The site on this Rrf2 family transcriptional regulator, from a candidate division WOR-3 bacterium, presents a mixed chemical problem. Lysines and arginines lie among acidic and aromatic side chains on helices and loops, so a partner must accommodate both signs of charge while covering nonpolar surface.

Target sequence: MVKISQKTRYAVRALIRLSTYGNEGTTLKQISFKENIPLKFLEQIFSALVKAGILESKRGAEGGYRLKKDLSEITLYEVMKALREDVKLARCFDFVKKECPLAEYCSVESFWKELQNKITKIFEETTLGRK

Starting sequence of the 67-residue minibinder: GMSLKEVVEKIKRMAEEEEYEDDEVDRLQMIVAEFEEDGLDILDEALQLLYNGKVEEAREKMEEYLN

Folding the sequences together gives this model.
Amino acid sequence: MVKISQKTRYAVRALIRLSTYGNEGTTLKQISFKENIPLKFLEQIFSALVKAGILESKRGAEGGYRLKKDLSEITLYEVMKALREDVKLARCFDFVKKECPLAEYCSVESFWKELQNKITKIFEETTLGRK
Amino acid sequence: GMSLKEVVEKIKRMAEEEEYEDDEVDRLQMIVAEFEEDGLDILDEALQLLYNGKVEEAREKMEEYLN
Repeated sequence: MVKISQKTRYAVRALIRLSTYGNEGTTLKQISFKENIPLKFLEQIFSALVKAGILESKRGAEGGYRLKKDLSEITLYEVMKALREDVKLARCFDFVKKECPLAEYCSVESFWKELQNKITKIFEETTLGRK
Repeated sequence: GMSLKEVVEKIKRMAEEEEYEDDEVDRLQMIVAEFEEDGLDILDEALQLLYNGKVEEAREKMEEYLN
């Protein structure tokens, strides 16, 4: 099963919402209100996205943020890496080891690794906006 | 809600027992974000490692925080 953290799901929603404000962007409070994301959690998310070069901070009296590039240039994988989230299949590697004592010599581990690589490639190719 | 001390103990137990749900990690990350204290980035890092399934690294982060 493919799973994406709440933090990443909020980040994607927030980035898409932010894009609706054009090049000027908007404030954390506006995004938090519109998307119903806790303000302090959103601040933590946006701090990471600024460090990753996805957003620009316009801190000061207004405290606004804007996109550094179009949604069509922002991949899901890039967002996940900014948040230090690995692509994984709900810890399928741990599950495989519990089912097979000799998993290290078993092609089952190779099968799951190949599947995870394919899913990772999908995330690398998936952008938040249309190309 | 949970105090900082209670959250720290919860994260430590999750890392030691290796039995936790991803939804629990999600919830704790949001709780940690609400605390006013400085220096709590390391707790968020430990939780992220637990989400990624990197339990030993999470334990090392918690030892770093507590020491």

Nothing here is measured: the structures and all effects on binding are computed predictions. The minibinder meets the target mainly through its second and third helices. Each trial mutates the incumbent, the best design so far, and is compared with it. Target residues are labelled as such, and all others belong to the binder.

## Trial 1: Leu40Ser/Tyr51Trp

Both positions lie in helix 3. Leu40 has no persistent target contact, whereas Tyr51 rests against target Ser5, Glu85 and Lys88 and hydrogen-bonds to that serine's backbone. Relative to the incumbent, Leu40Ser/Tyr51Trp strengthens the predicted association, and both mutations are carried forward.

Trp51 keeps the packing, extends it to target Lys3 and Ile4, and exchanges the serine hydrogen bond for one to target Glu85. Ser40 forms no lasting contact. The broader indole ring is a plausible cause, although neither mutation is tested alone.

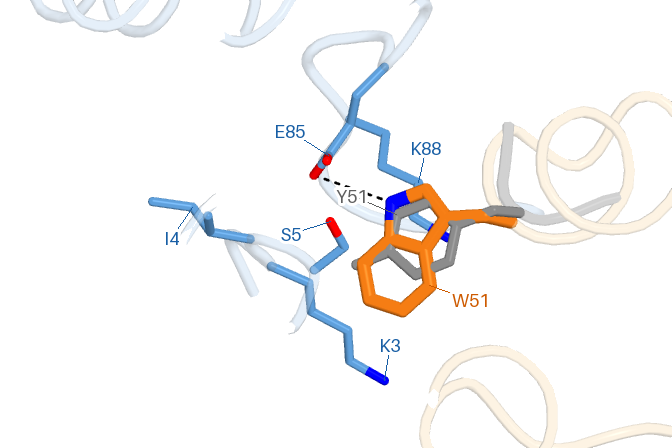
Tyr51Trp with target Lys3, Ile4, Ser5, Glu85 and Lys88, showing the old side chain in gray, the new one in orange and target residues in blue. Dashes in these pictures mark polar contacts in a single prediction; the discussion ignores those that don't recur across predictions.

## Trial 2: Gln48Ser/Trp51Ser

Gln48, in helix 3, lies against target Arg84, and Trp51 spans the target's N-terminal segment and its Glu85 loop. The prediction for Gln48Ser/Trp51Ser is far worse binding. No reliable binding mode emerges, possibly because two short serines cannot supply the lost packing surface.

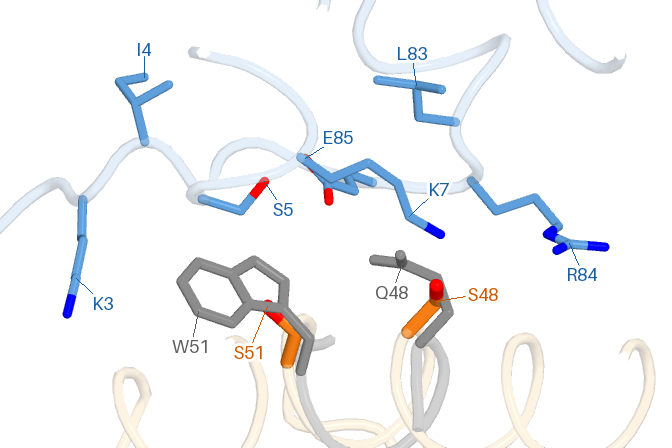
Gln48Ser/Trp51Ser with target residues including Lys3, Ile4, Arg84 and Glu85.

## Trial 3: Asp26Asn/Asp44Glu/Asn52Met

Asp26, in helix 2, hydrogen-bonds to the backbone of target Gln6. In helix 3, Asp44 pairs with target Lys7 and bonds to target Gln44, while Asn52 bonds to the backbone of target Arg84 and Asp86. The triple mutant is predicted to be a far looser binder than the incumbent.

Its placement is uncertain. Methionine cannot reproduce an amide's hydrogen bonds, but the lost charge at 26 or the added length at 44 could matter as much.

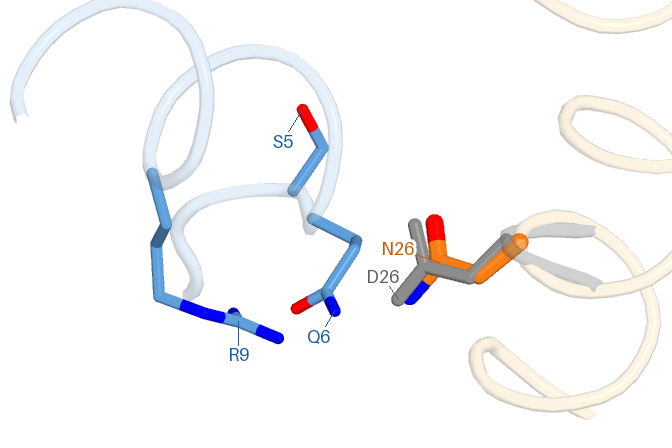
Asp26Asn overlaid on the earlier design's pose, with target Ser5, Gln6 and Arg9.

## Trial 4: Gln29Glu/Asp44Glu

Gln29, in helix 2, contacts target Phe41, and Asp44 engages target Lys7 and Gln44. Under Gln29Glu/Asp44Glu, the computed affinity moves sharply downward.

Both glutamates form salt bridges with target Lys7 and Gln48 gains hydrogen bonds, but Glu29 sits near the like charge of target Glu85, which loses its bond to Trp51. Crowding of negative charge may outweigh the added polar contacts.

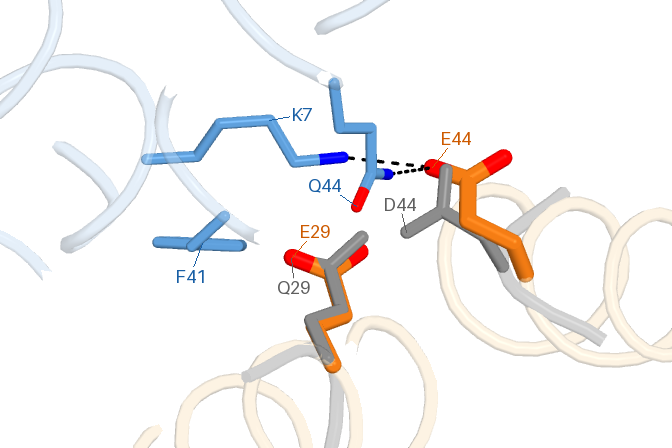
Gln29Glu/Asp44Glu with target Lys7, Phe41 and Gln44.

## Trial 5: Asp26Tyr/Ala33Leu

In helix 2, Asp26 bonds to the main chain of target Gln6, and Ala33 sits against target Phe41. Asp26Tyr/Ala33Leu is a large predicted loss for binding. The variant has no well-defined position on the target. Either larger side chain may fit poorly, and tyrosine also removes a charged hydrogen-bond acceptor.

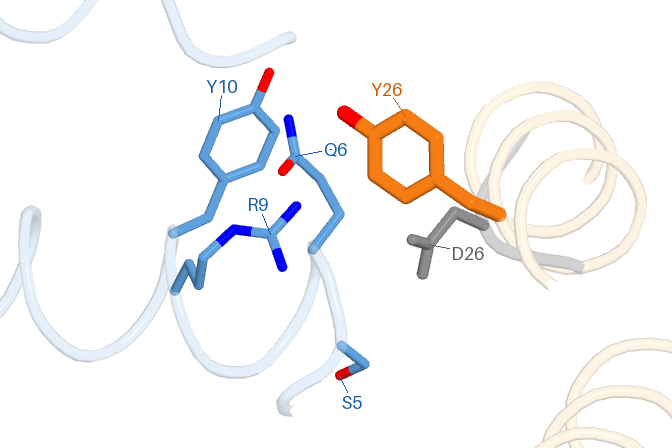
Asp26Tyr superimposed on the earlier design's pose, with target Ser5, Gln6, Arg9 and Tyr10.

## Trial 6: Gln48Glu/Trp51Tyr

Gln48 leans on target Arg84, and Trp51 reaches target Lys3 and Ile4 while bonding to target Glu85. Should Gln48Glu/Trp51Tyr be made, recognition is expected to deteriorate severely.

No dependable complex results. Tyr51 supports an interface in the starting design, so suspicion falls on the new charge at 48, near the target's acidic loop residues, although the smaller ring may contribute.

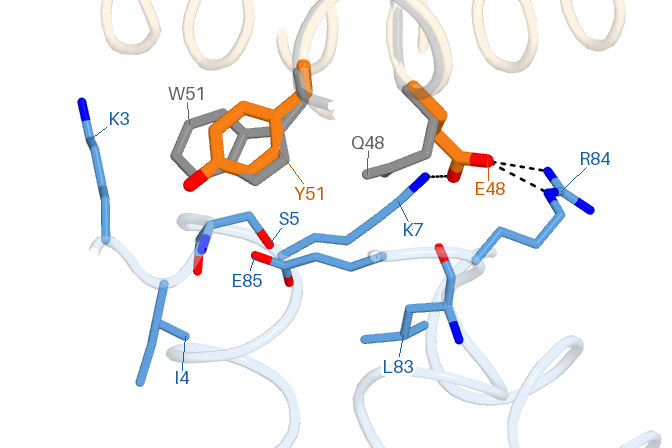
Gln48Glu/Trp51Tyr with target residues including Ser5, Lys7, Arg84 and Glu85.

## Trial 7: Tyr20Asp/Gln29Tyr/Glu36Lys

Loop residue Tyr20 lies against target Arg91, Gln29 touches target Phe41, and loop residue Glu36 pairs with target Lys40. Relative to the incumbent, the three mutations greatly weaken the modelled association. The binding geometry is unresolved. Charge reversal beside target Lys40, bulk at 29 and loss of the ring at 20 are all possible causes.

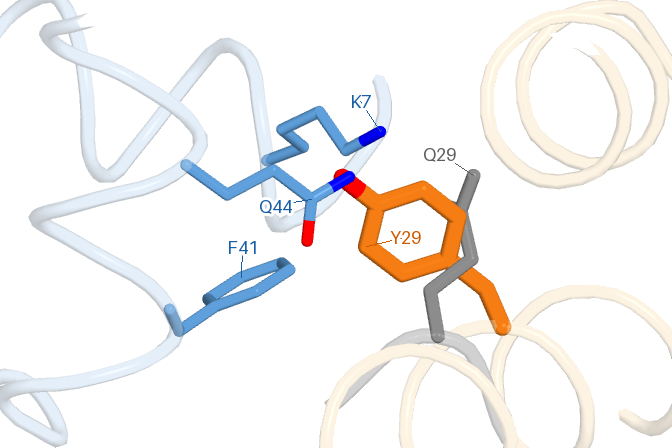
Gln29Tyr placed on the earlier design's pose, with target Lys7, Phe41 and Gln44.

## Trial 8: Gln48Lys/Trp51Asn

Gln48 and Trp51 together cover target Arg84, Glu85 and Lys88. For Gln48Lys/Trp51Asn, the computed call is far worse. The variant cannot be placed with confidence. Asparagine offers little of the indole's surface, and lysine may be repelled by target Lys7 and Arg84.

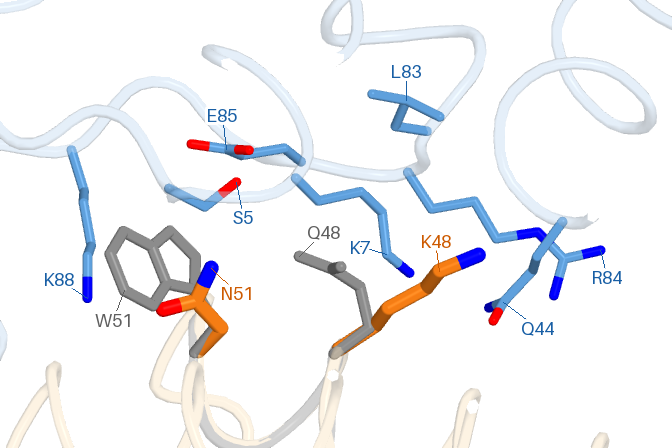
Gln48Lys/Trp51Asn overlaid on the earlier design's pose, with target residues including Lys7, Arg84, Glu85 and Lys88.

## Trial 9: Tyr20Arg/Gly53Ser

Both residues lie in loops. Tyr20 meets target Arg91 through packing and a backbone hydrogen bond, and Gly53 only grazes target Asp94. With Tyr20Arg/Gly53Ser, the design is predicted to bind far more loosely than the incumbent.

No trustworthy arrangement is found. Arg20 may repel target Arg91, or serine may disfavor a loop conformation open to glycine.

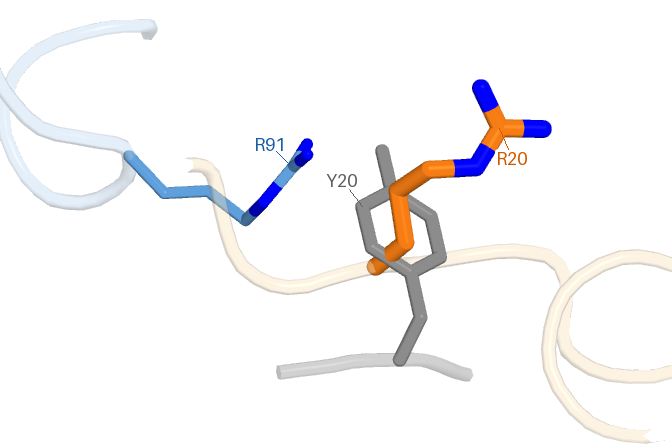
Tyr20Arg with target Arg91.

## Trial 10: Glu36Asp/Asn52Glu

Glu36 forms a salt bridge with target Lys40, and Asn52 bonds to the main chain of target Arg84 and Asp86. Under Glu36Asp/Asn52Glu, predicted affinity falls steeply.

The new contacts cannot be assigned. A glutamate side chain lacks asparagine's hydrogen-bond donor and would bring negative charge beside target Asp86, while the shorter Asp36 might not reach its lysine partner.

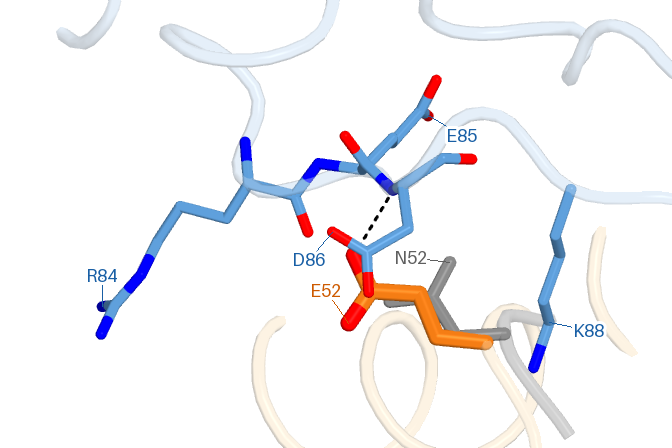
Asn52Glu with target Arg84, Glu85, Asp86 and Lys88.

## Trial 11: Leu50Ser/Asn52Tyr

Leu50, in helix 3, has no sustained target contact, whereas Asn52 fits against the target loop at Asp86. Leu50Ser/Asn52Tyr is a major loss for modelled binding, and no clear docking mode remains. Tyrosine may be too large for the amide's site, and serine may destabilize the binder's own helix.

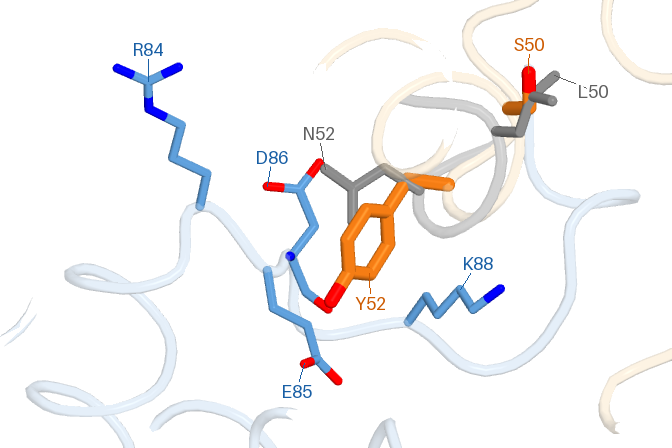
Leu50Ser/Asn52Tyr superimposed on the earlier design's pose, with target Arg84, Glu85, Asp86 and Lys88.

## Trial 12: Asp38Pro/Asp41Glu

Both aspartates sit early in helix 3, and neither consistently touches the target. Should Asp38Pro/Asp41Glu be made, recognition is expected to improve, and this variant becomes the incumbent.

The new residues also lack stable target contacts, so the interface does not explain the gain. Proline is often accommodated at the start of a helix and glutamate favors helices more than aspartate does, which suggests an effect on the fold.

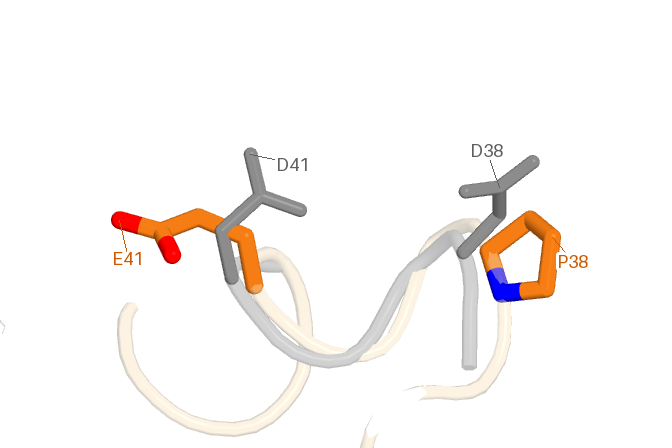
Asp38Pro/Asp41Glu, with no target residue close enough to be drawn.

## Trial 13: Gly1Ser/Glu18Asp/Gly39Asn

Gly1 at the N terminus, Glu18 in a loop and Gly39 in helix 3 have no regular partner on the target. Relative to the incumbent, these mutations strengthen the predicted association, and all three are retained.

None of the new residues engages the target. Asp44 now rests against target Gln44 instead of hydrogen-bonding to it, Tyr20 loses its backbone bond to target Arg91, and Glu36 loses its salt bridge with target Lys40. These shifts do not account for the gain, though replacing Gly39 may stiffen the helix.

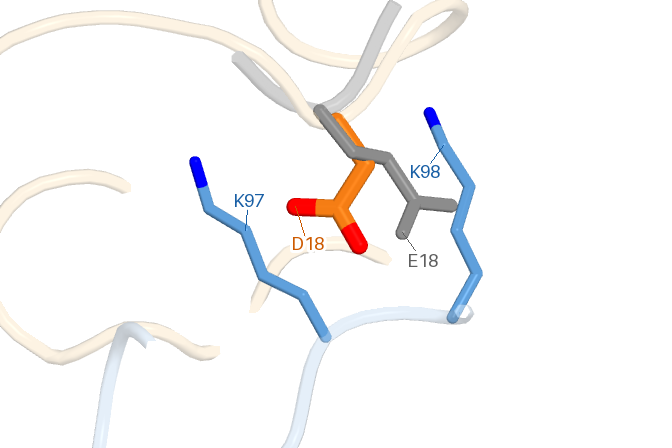
Glu18Asp with target Lys97 and Lys98.

## Trial 14: Ser40Met/Glu41Gln

In the new incumbent, Ser40 hydrogen-bonds to target Gln44, which Glu41 just brushes. The prediction for Ser40Met/Glu41Gln is worse binding.

Neither replacement keeps a target contact, and Ala33 no longer touches target Lys40. Glu36 regains its salt bridge and Asp44 its hydrogen bond, apparently without compensating. Loss of the serine hydroxyl is a plausible contributor.

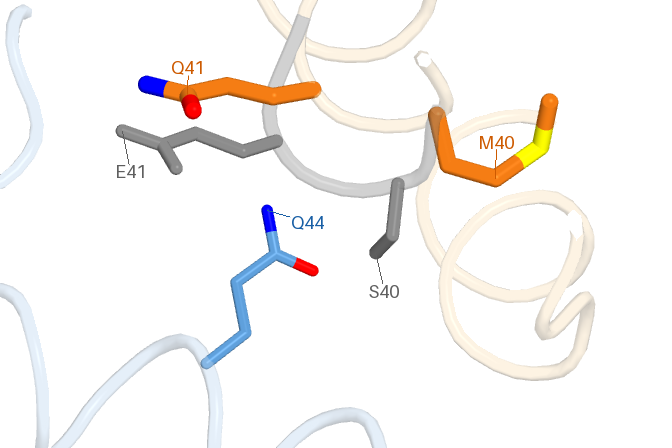
Ser40Met/Glu41Gln with target Gln44.

## Trial 15: Asp18Gly/Asp44Lys/Trp51Lys

Asp18 has no lasting target contact, Asp44 pairs with target Lys7, and Trp51 touches a patch that includes target Lys3 and Lys88. The triple mutant is computed to be a far looser binder than the incumbent. It adopts no convincing orientation, probably because the added lysines face positive charges while displacing a salt bridge and aromatic packing.

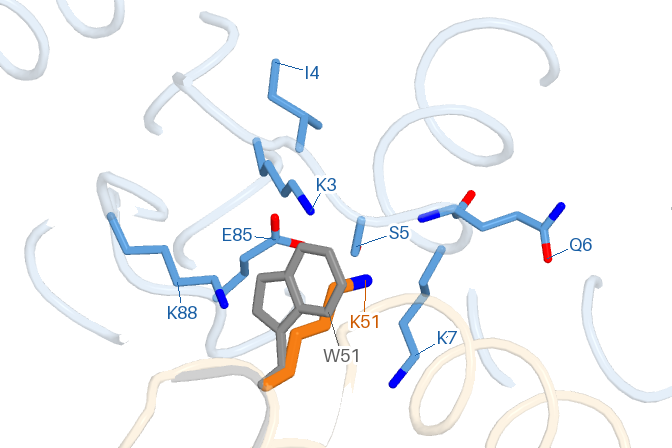
Trp51Lys placed on the earlier design's pose, with target residues including Lys3, Lys7, Glu85 and Lys88.

## Trial 16: Asp18Asn/Met30Leu/Lys54Arg

Met30, in helix 2, nestles against target Tyr10, Pro38 and Phe41. Loop residue Lys54 pairs with target Asp86, and Asp18 has no regular partner. Under Asp18Asn/Met30Leu/Lys54Arg, predicted affinity is essentially unmoved, and the incumbent stays.

Leu30 keeps target Pro38 and Phe41 but trades target Tyr10 for target Gln6. Arg54 preserves the salt bridge, and Asn18 skims target Arg91. Conserving nonpolar character at 30 and positive charge at 54 likely explains the tolerance.

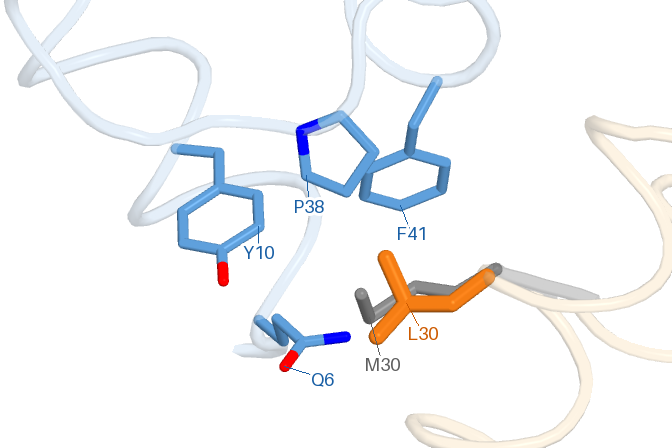
Met30Leu with target Gln6, Tyr10, Pro38 and Phe41.

## Trial 17: Asp44Glu/Leu50Val

Asp44 pairs with target Lys7 and lies against target Gln44, while Leu50 makes no persistent target contact. Asp44Glu/Leu50Val is a large predicted loss for binding.

Glu44 keeps the salt bridge but leaves target Gln44. Target Lys88 loses its salt bridge with Asp22 and its packing with Trp51, although Tyr20 regains its backbone bond. Every variant containing Glu44 fares far worse, which suggests that the extra methylene shifts the interface. The mutation is never isolated, however, and valine may also weaken the helix.

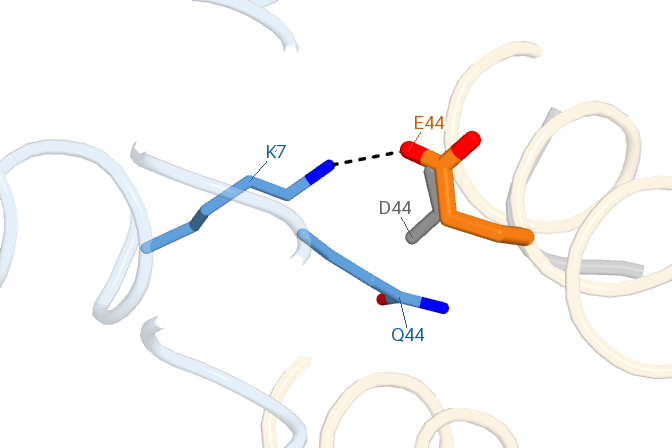
Asp44Glu with target Lys7 and Gln44.

## Trial 18: Glu19Ser/Asp26Asn

Loop residue Glu19 has no consistent target contact, and Asp26 hydrogen-bonds to the backbone of target Gln6. Should Glu19Ser/Asp26Asn be made, recognition is expected to deteriorate greatly.

The complex is left undefined. Target Gln6 begins a helix, where exposed backbone NH groups generally favor a carboxylate over a neutral amide. That reading fits all the Asn26 and Tyr26 variants, although each carries other mutations.

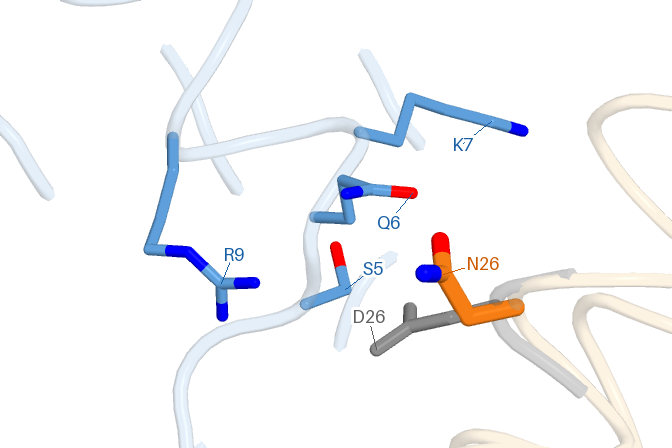
Asp26Asn overlaid on the earlier design's pose, with target Ser5, Gln6, Lys7 and Arg9.

## The resulting design

The best design is that of trial 13, which differs from the start by Gly1Ser/Glu18Asp/Asp38Pro/Gly39Asn/Leu40Ser/Asp41Glu/Tyr51Trp. It is predicted to bind far better than the starting design, and its interface is modelled with confidence.

Final sequence: SMSLKEVVEKIKRMAEEDEYEDDEVDRLQMIVAEFEEPNSEILDEALQLLWNGKVEEAREKMEEYLN

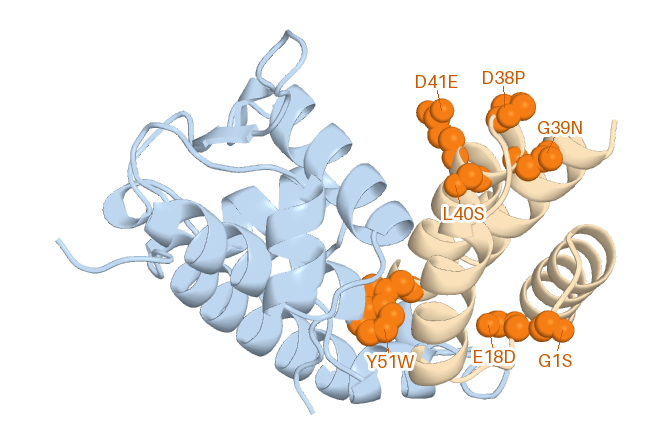
The whole final complex, with the target in pale blue, the binder in pale orange and side chains that differ from the start as orange spheres.

## What the target asks of a binder

Along helix 3, the predictions favor tryptophan at 51, spanning the target's N-terminal segment and Glu85 loop. They favor neutral amides beside it, with Gln48 meeting target Lys7 and Arg84 and Asn52 bonding to the loop backbone. A short acid at 44 pairs with target Lys7, and a serine at 40 bonds to target Gln44. Glu45 and the nearby loop residue Lys54 complement target Arg84 and Asp86, respectively, and arginine appears acceptable at 54.

Along helix 2, they favor aspartate at 26 against the backbone of target Gln6, with Gln29, Ala33 and a methionine or leucine at 30 covering target Phe41. Asp22 pairs with target Lys3 and Lys88, though, like Glu45, it is never varied. Changes outside the direct contacts, particularly early in helix 3, also accompany predicted gains.

Because the mutations come in groups, individual preferences remain inferences. The predictions argue against small or charged residues at 51, removing the charge at 26, lengthening or reversing the acid at 44, replacing the amides at 29, 48 and 52 or the tyrosine at 20, and placing any charge beside a like charge on the target.